The target is dethiobiotin synthetase from Cyanobacteriota.

Target sequence: MNYETARKILIDQTIATDENPEALLLRMQQGKPPIPGQITSILLALKVMFEGLKEATNIDRELAYALYSLTLKAQQLFAIGRKNGVDWPPLFKEDLLRIASACESIFSGVWQT

Starting minibinder sequence: SSKPEREFYQVNSQVLTDVLENGDTRAAIRVLRKAKKEFRKVSDPEERARDLAAIDENLGLLEEMLEEEEAAAN

Computed backbone of the complex, before any changes:
């Protein structure tokens, strides 16, 4: 997977529009769990982003906002869904923490597991 | 939802542990291929097609990752 494909995967997950009806954040807003394989796709794309950016001094604003959204907004939507009685899959909170750690790795330049 | 879909969190956890924590991309591919066999048995054709497509996409990404790791090792 190349850098531009990984970038598109990540940004598409944060778009709450009908352009990507299976976007992670849109599904979470609807109280729906991730689709099988969706979390793995995101984390592999984050790994590709890390490798492509570890020697860079700049990150584009659109990608930066997607990374921010995948950490903060996803955790907020998880908490809201739980409060509203959504039955999130087991270990989904752990998945969101892995995403946050991968995003931190992108900003720090050091892969943290 | 089907049993494979409800239980996929176990497969997801194993795949991510294997590839991201243990650096064992081959093990992750094996786990996901085994899970794929269970999704082929899902009776709802719309659920089956969606889930198999997503699993196949993940397998493609992992297989490409493995090729890059093997190239870097040489």
């Amino acid at each position: 997977m190349n850098y531009e494909t990984a970038r598109k995967i990540l940004i598409d997950q944060t778009i709450a529009t009908d352009e990507n009806p299976e976007a992670l954040l849109l599904r979470m807003q609807q109280g729906k769990p991730p689709i099988p394989g969706q979390i793995t796709s995101i984390l592999l794309a984050l790994k590709v982003m890390f490798e492509g950016l570890k020697e860079a001094t700049n990150i584009d604003r659109e990608l930066a906002y997607a990374l921010y959204s995948l950490t903060l907004k996803a955790q907020q939507l998880f908490a809201i869904g739980r409060k509203n009685g959504v039955d999130w899959p087991p270990l989904f909170k752990e998945d969101l923490l892995r995403i946050a750690s991968a995003c931190e790795s992108i900003f720090s330049g050091v892969w943290q597991t | 939802s089907s049993k494979p879909e409800r239980e996929f969190y176990q497969v997801n956890s194993q795949v991510l542990t294997d590839v991201l924590e243990n650096g064992d991309t081959r093990a992750a591919i094996r786990v996901l291929r085994k899970a794929k066999k269970e999704f082929r048995k899902v009776s709802d054709p719309e659920e089956r097609a969606r889930d198999l497509a997503a699993i196949d996409e993940n397998l493609g990404l992992l297989e490409e990752m493995l090729e890059e790791e093997e190239a870097a090792a040489n």

All structures, and all judgments of whether a replacement strengthens, weakens or preserves binding, are computed rather than measured.

The first candidate carries N12V in the binder's first helix, where Asn12 hydrogen-bonds to the target's Thr40 and Asp95. When N12V is modeled, the complex is greatly destabilized. Val12 only grazes Thr40, probably a poor exchange because its side chain cannot form hydrogen bonds. The starting design remains the current lead.

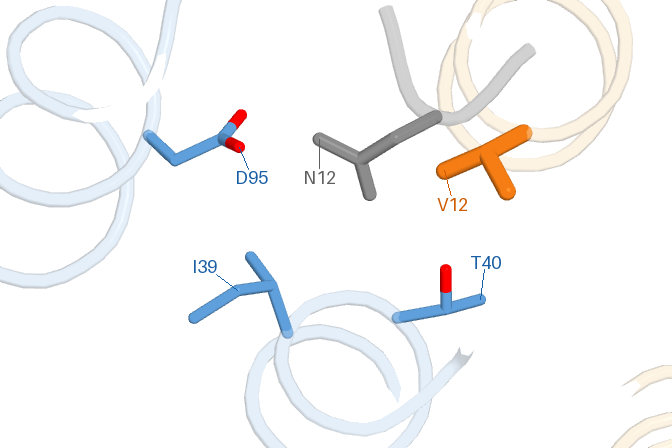
N12V beside target Ile39, Thr40 and Asp95, with the old side chain gray, the new one orange and target residues blue. Here and below, any dashes link polar atoms that lie close in one sampled model; some don't hold up in repeat predictions, and the text doesn't count them.

L61F and E64P alter the third helix, where Leu61 rests against target Met1 and Leu44, and Glu64 hydrogen-bonds to the Met1 backbone. Next to the current lead, this candidate is predicted to bind far worse. Phe61 meets target Met1 and Ile9, while Pro64 makes no lasting contact. Proline may distort the helix as well as removing a hydrogen bond, but the two effects of the paired replacements cannot be separated.

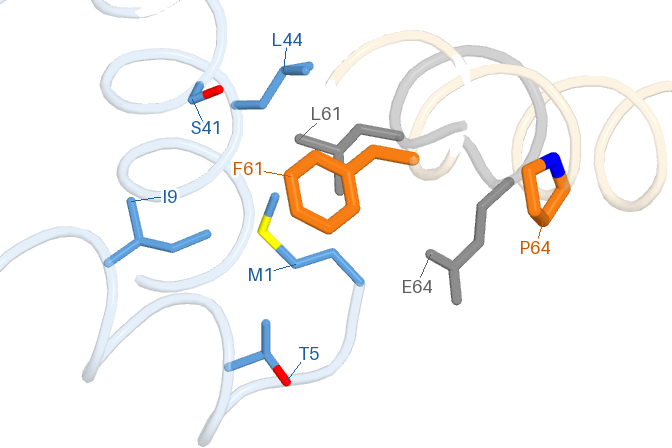
L61F and E64P with target Met1, Thr5, Ile9, Ser41 and Leu44.

L16M and L20M replace two first-helix leucines that share target Leu43, with Leu16 also touching Thr40 and Arg98. With both replacements, the binder is expected to hold the target much less firmly. Met20 adds target Lys47, but Arg98 loses its contact with binder position 16 and its hydrogen bond to binder Thr17. Flexible methionines may fit this patch less snugly than leucines.

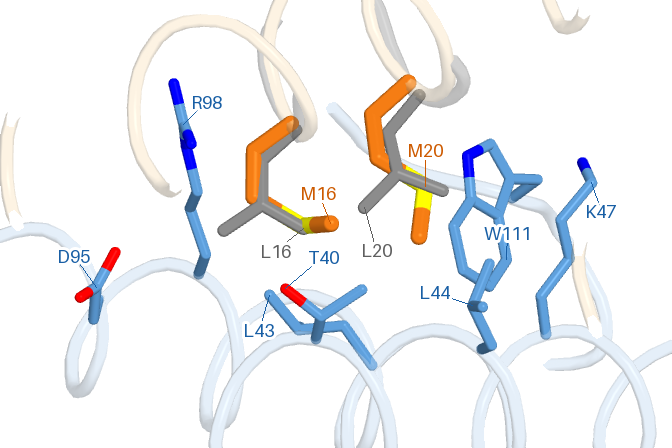
L16M and L20M among target residues including Thr40, Leu43, Lys47 and Arg98.

L20N places a polar amide where the binder's Leu20 lies against target Leu43. The predicted consequence is greatly weakened binding. Asn20 merely brushes target Lys47, and binder Leu16 and Thr17 both lose target Arg98. Since asparagine is close to leucine in size, the position probably depends on nonpolar character.

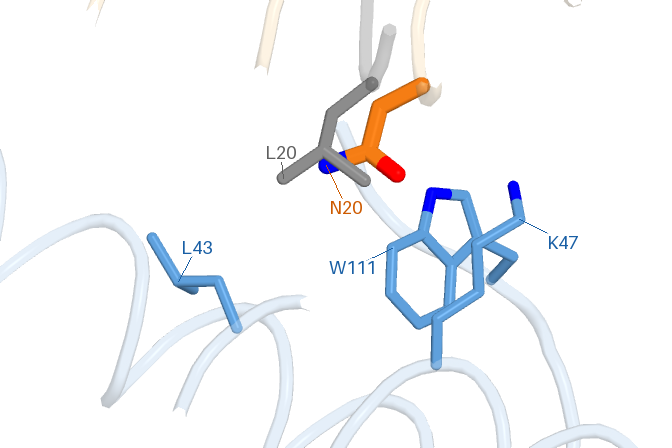
L20N with target Leu43, Lys47 and Trp111.

Q14E adds a negative charge at a first-helix glutamine that has no persistent contact with the target. Once this replacement is made, binding is expected to increase, and the candidate becomes the current lead. Glu14 also stays clear of the target, so direct contacts do not explain the gain. Elsewhere, binder Val19 now meets target Leu44, and binder Leu20 reaches Lys47 and forms a backbone hydrogen bond with Trp111, although binder Asn12 loses its bond to Asp95.

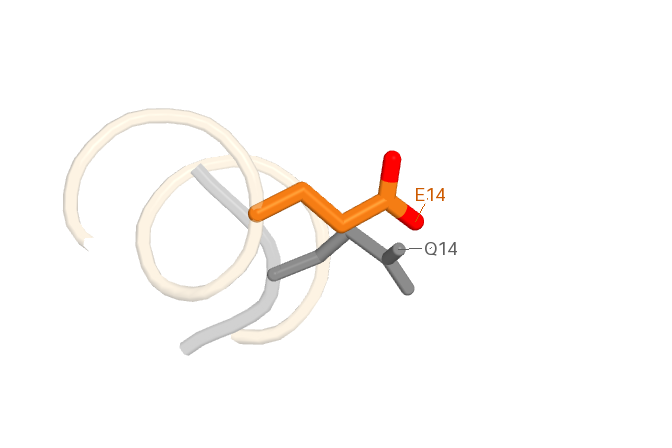
Q14E, with no target residue near enough to be drawn.

L61Y changes a binder leucine that now touches target Met1, Ile9 and Ser41 and shares a backbone hydrogen bond with Met1. When L61Y is modeled, the stability of the complex is essentially unaffected. Tyr61 lies against the same residues, suggesting that the site has room for a ring but gains little from it. The current lead keeps Leu61.

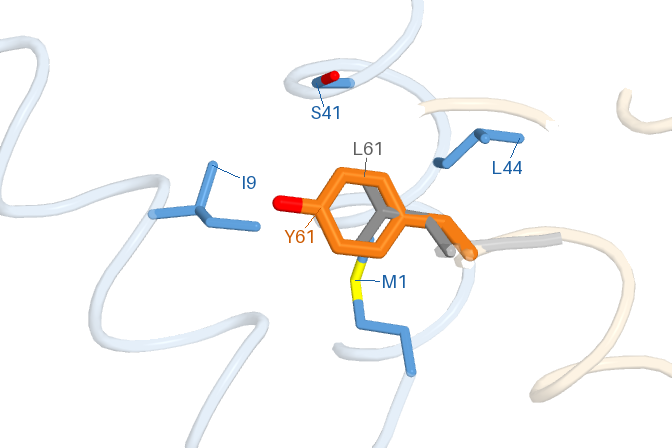
L61Y with target Met1, Ile9, Ser41 and Leu44.

The next candidate combines N12H and A54R. Binder Asn12 hydrogen-bonds to target Thr40, while Ala54, in the third helix, sits against target Pro36. With these replacements, the binder is predicted to grip the target far less firmly. Yet His12 hydrogen-bonds to both Thr40 and Asp95, and Arg54 retains Pro36. Binder Tyr9 and Arg50 lose target Pro90 and Pro36 respectively, so the added bulk may disturb neighboring packing, though neither replacement can be singled out.

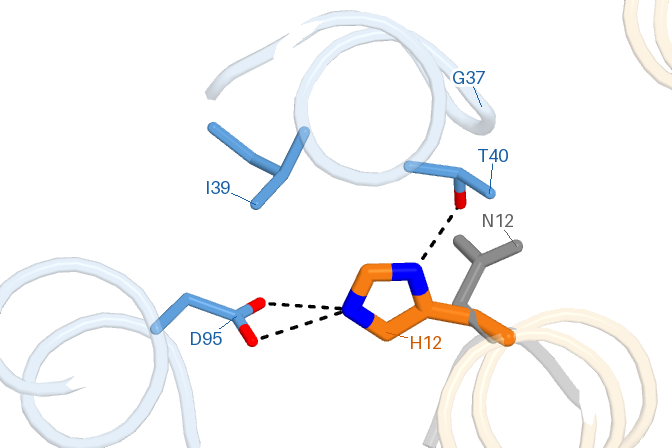
N12H with target Gly37, Ile39, Thr40 and Asp95.

V19L lengthens the first-helix valine that contacts target Leu44. The computed consequence is a severe weakening of binding. No reliable arrangement of the complex emerges, so new contacts cannot be described. One possibility is that the space beside Leu44 suits only a compact side chain.

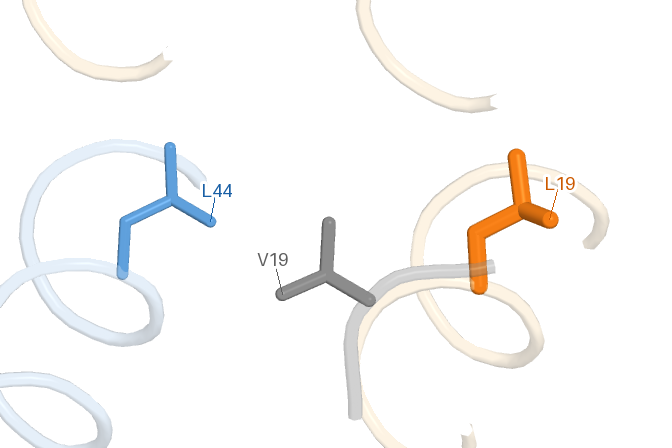
V19L beside target Leu44, with the variant superimposed on the earlier design's pose.

F8V removes the first-helix aromatic ring that lies against target Pro36. Once Phe8 gives way to valine, binding is expected to fall far below that of the current lead. Val8 has no stable partner, the binder shifts, and its Tyr9 and Leu16 lose contacts with target Pro90, Leu91 and Arg98. Aromatic rings pack well against proline, and this pairing probably helps to orient the helix.

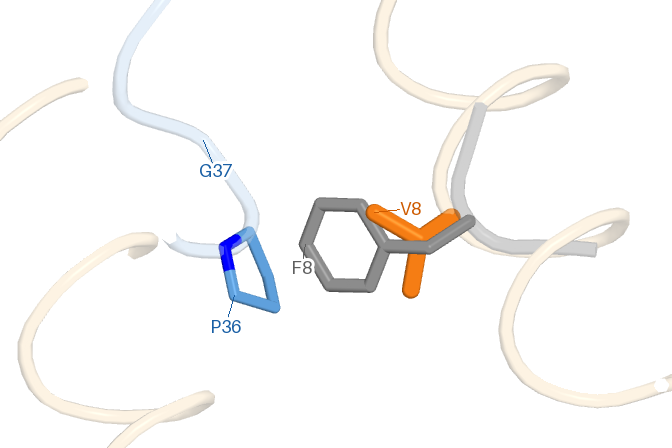
F8V with target Pro36 and Gly37.

Y9S and R50Y affect different helices: binder Tyr9 covers target Pro90 and Leu91, and binder Arg50 touches Pro36. When the pair is modeled, the complex is destabilized. Tyr50 keeps the Pro36 contact, whereas Ser9 scarcely reaches Leu91. Losing the broad ring at position 9 is a plausible cause, although that replacement is not tested alone.

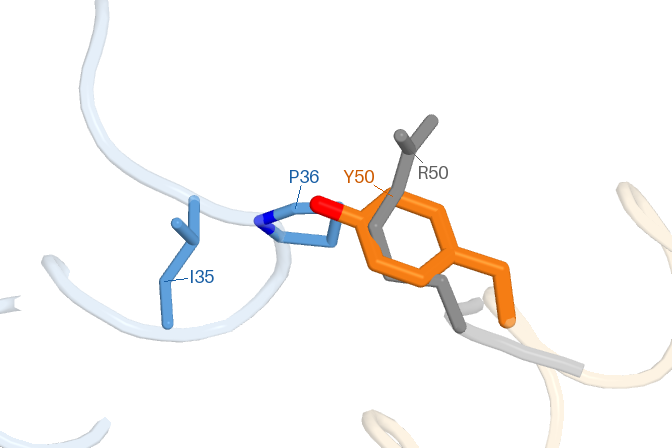
R50Y with target Ile35 and Pro36.

F8V is next paired with S13Y, changing both the binder's ring on target Pro36 and a first-helix serine that skims target Leu91 and Arg98. Compared with the current lead, this candidate is predicted to bind much worse. Its placement on the target is too uncertain to assign contacts. F8V alone is already very costly, and tyrosine at position 13 evidently fails to compensate.

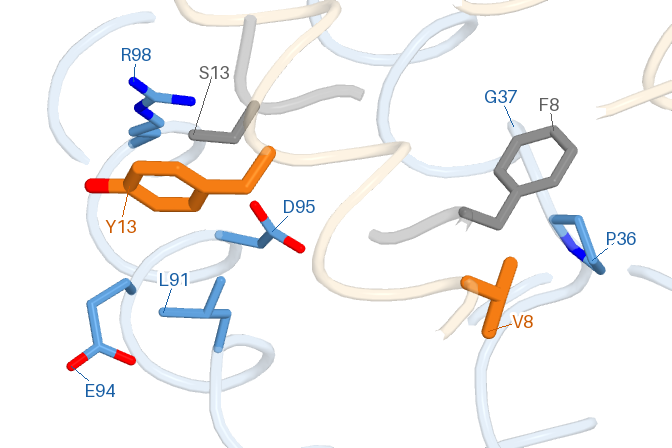
S13Y and F8V with target Pro36, Gly37, Leu91, Glu94, Asp95 and Arg98.

R50L and E57H replace two charged residues of the third helix: Arg50, which contacts target Pro36, and Glu57, which has no consistent target partner. With both, the binder is predicted to hold the target more firmly, and they join Q14E in the current lead. Leu50 only grazes Pro36 and His57 only grazes target Ser41, while binder Glu68 gains target Asn2. Such light contacts explain little. Relief of repulsion may contribute, since Arg50 lies near target Arg27 in the starting design, but neither replacement can take sole credit.

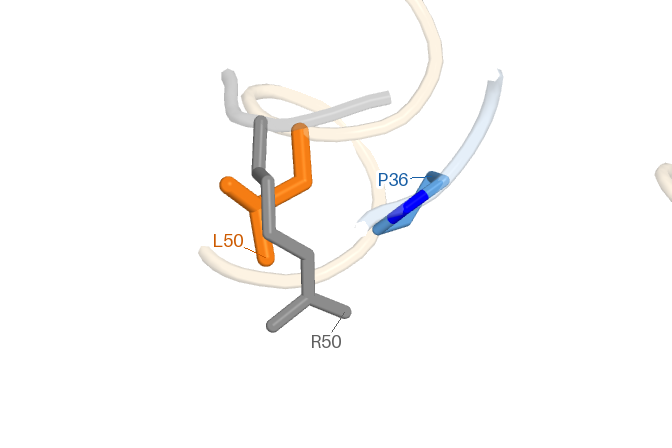
R50L beside target Pro36.

L16Y and L20W introduce large rings into the first helix. Leu16 touches target Thr40 and Leu43, and Leu20 touches target Leu43, Lys47 and Trp111. The predicted consequence is much weaker binding. Trp20 keeps those partners and adds target Leu46, Ala102 and a hydrogen bond to the Leu43 backbone, while Tyr16 trades Thr40 for Arg98. The contacts do not account for the loss; the rings may be accommodated only with strain.

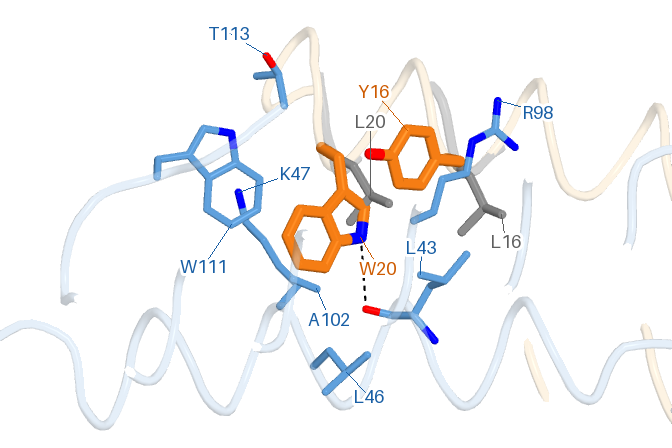
L20W and L16Y among target residues including Leu43, Leu46, Lys47, Arg98 and Trp111.

G60E and M65E put two acids into the third helix, where Gly60 stands apart from the target and Met65 nestles against target Met1, Leu44 and Val48. Once both are included, binding is expected to decrease sharply, and no dependable bound structure is obtained. Placing a charge against the nonpolar patch occupied by Met65 is a likely penalty, though Glu60 may also contribute.

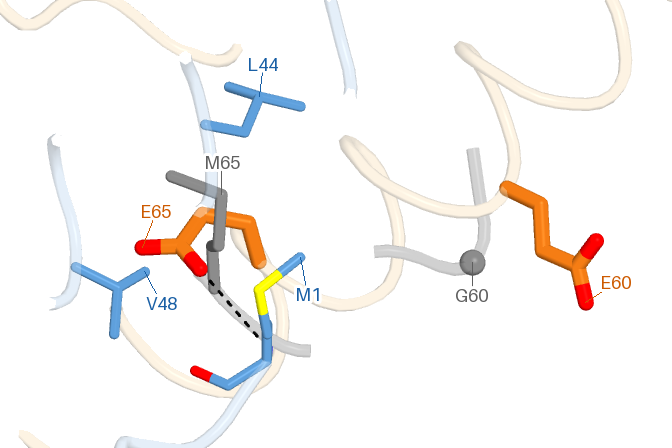
M65E and G60E with target Met1, Leu44 and Val48.

V19L is now made in the lead containing Leu50 and His57, where binder Val19 still contacts target Leu44. Here too, binding is expected to drop far below that of the current lead. The binder moves, leaving Leu19 in glancing contact with target Thr40; binder Phe8 loses Pro36, and binder Asn12 loses its bond to Thr40. A new salt bridge from binder Arg6 to target Asp87 does not make up the difference. Both V19L candidates suggest a tight size limit at this position.

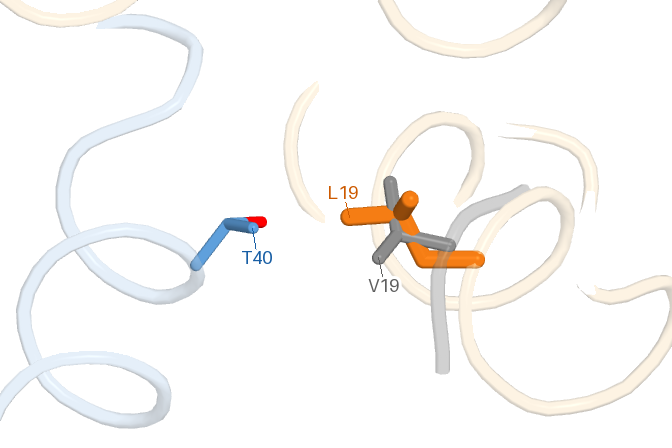
V19L beside target Thr40, with the old binder superimposed on the new pose.

D51F replaces a third-helix aspartate that only just reaches target Pro36. When D51F is modeled, the complex is stabilized, and this candidate becomes the current lead. Phe51 lies against Pro36, and binder Phe8 regains target Gly37, although binder Tyr9 loses Pro90. A nonpolar ring probably covers the proline better than a carboxylate, which prefers to remain in water.

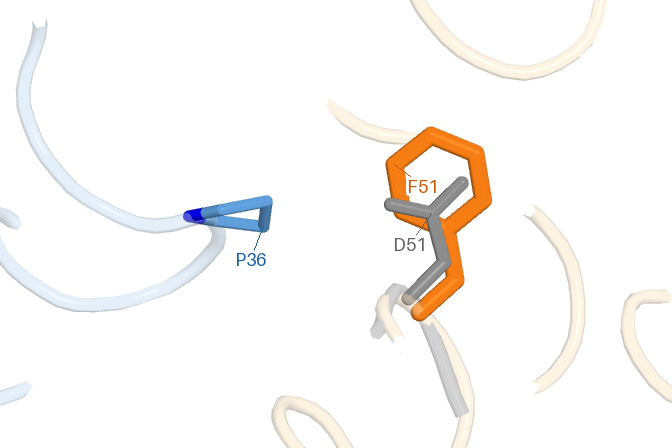
D51F beside target Pro36.

E68K reverses the charge of a glutamate near the end of the third helix that rests against target Asn2. Next to the current lead, the candidate is predicted to bind worse. Lys68 only brushes target Met1 and Asn2, and binder Glu64 loses its backbone hydrogen bond with Met1. A positive charge may be less welcome near the target's amino terminus, and Glu68 is retained.

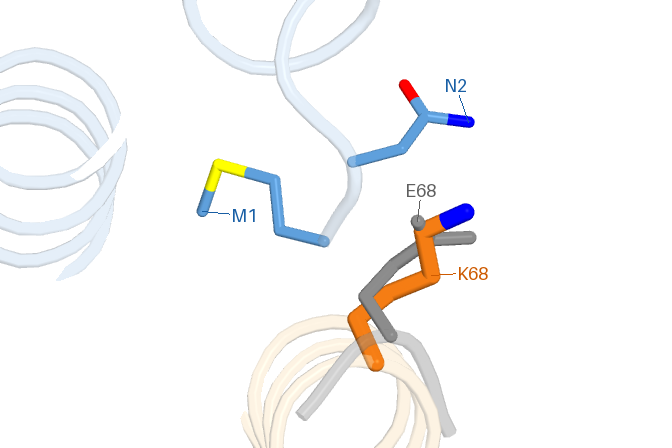
E68K with target Met1 and Asn2.

The best design overall carries Q14E, R50L, D51F and E57H. It is predicted to bind far better than the starting design, and its interface is modeled with confidence.

Final sequence: SSKPEREFYQVNSEVLTDVLENGDTRAAIRVLRKAKKEFRKVSDPEERALFLAAIDHNLGLLEEMLEEEEAAAN

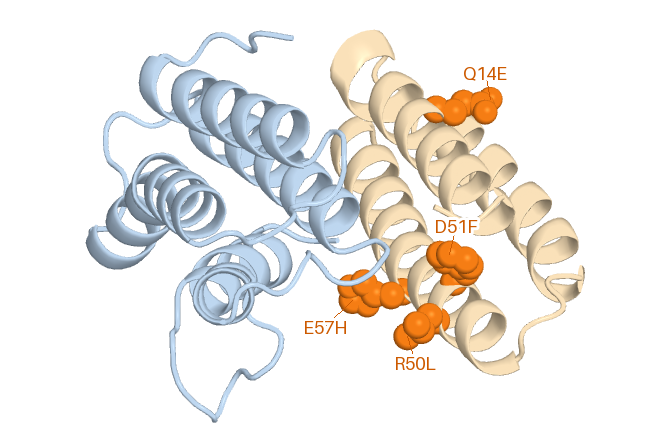
The final complex, with the target pale blue, the binder pale orange and the side chains that differ from the start as orange spheres.

The predictions favor a binder that surrounds target Pro36 with nonpolar side chains, particularly aromatic Phe8 and Phe51, alongside the small Ala54. They favor aliphatic residues of moderate size along the target helix bearing Leu43, Leu44 and Val48: Leu16, Val19 and Leu20 from the binder's first helix, and Leu62 and Met65 from its third. Between these patches, binder Asn12 hydrogen-bonds to target Thr40, and binder Asn58, which is never varied, bonds to Ser41 and the Gly37 backbone. Binder Leu61, Glu64 and Glu68 hold the target's amino terminus, with tyrosine tolerated at position 61.

The same predictions disfavor shrinking binder Phe8, lengthening Val19, removing the polar group of Asn12, making Leu20 polar or placing lysine at position 68. Paired replacements argue, less directly, against large rings at positions 16 and 20, proline at 64 and an acid at 65. Side chains that match the size and polarity of each patch appear to matter more than additional contacts.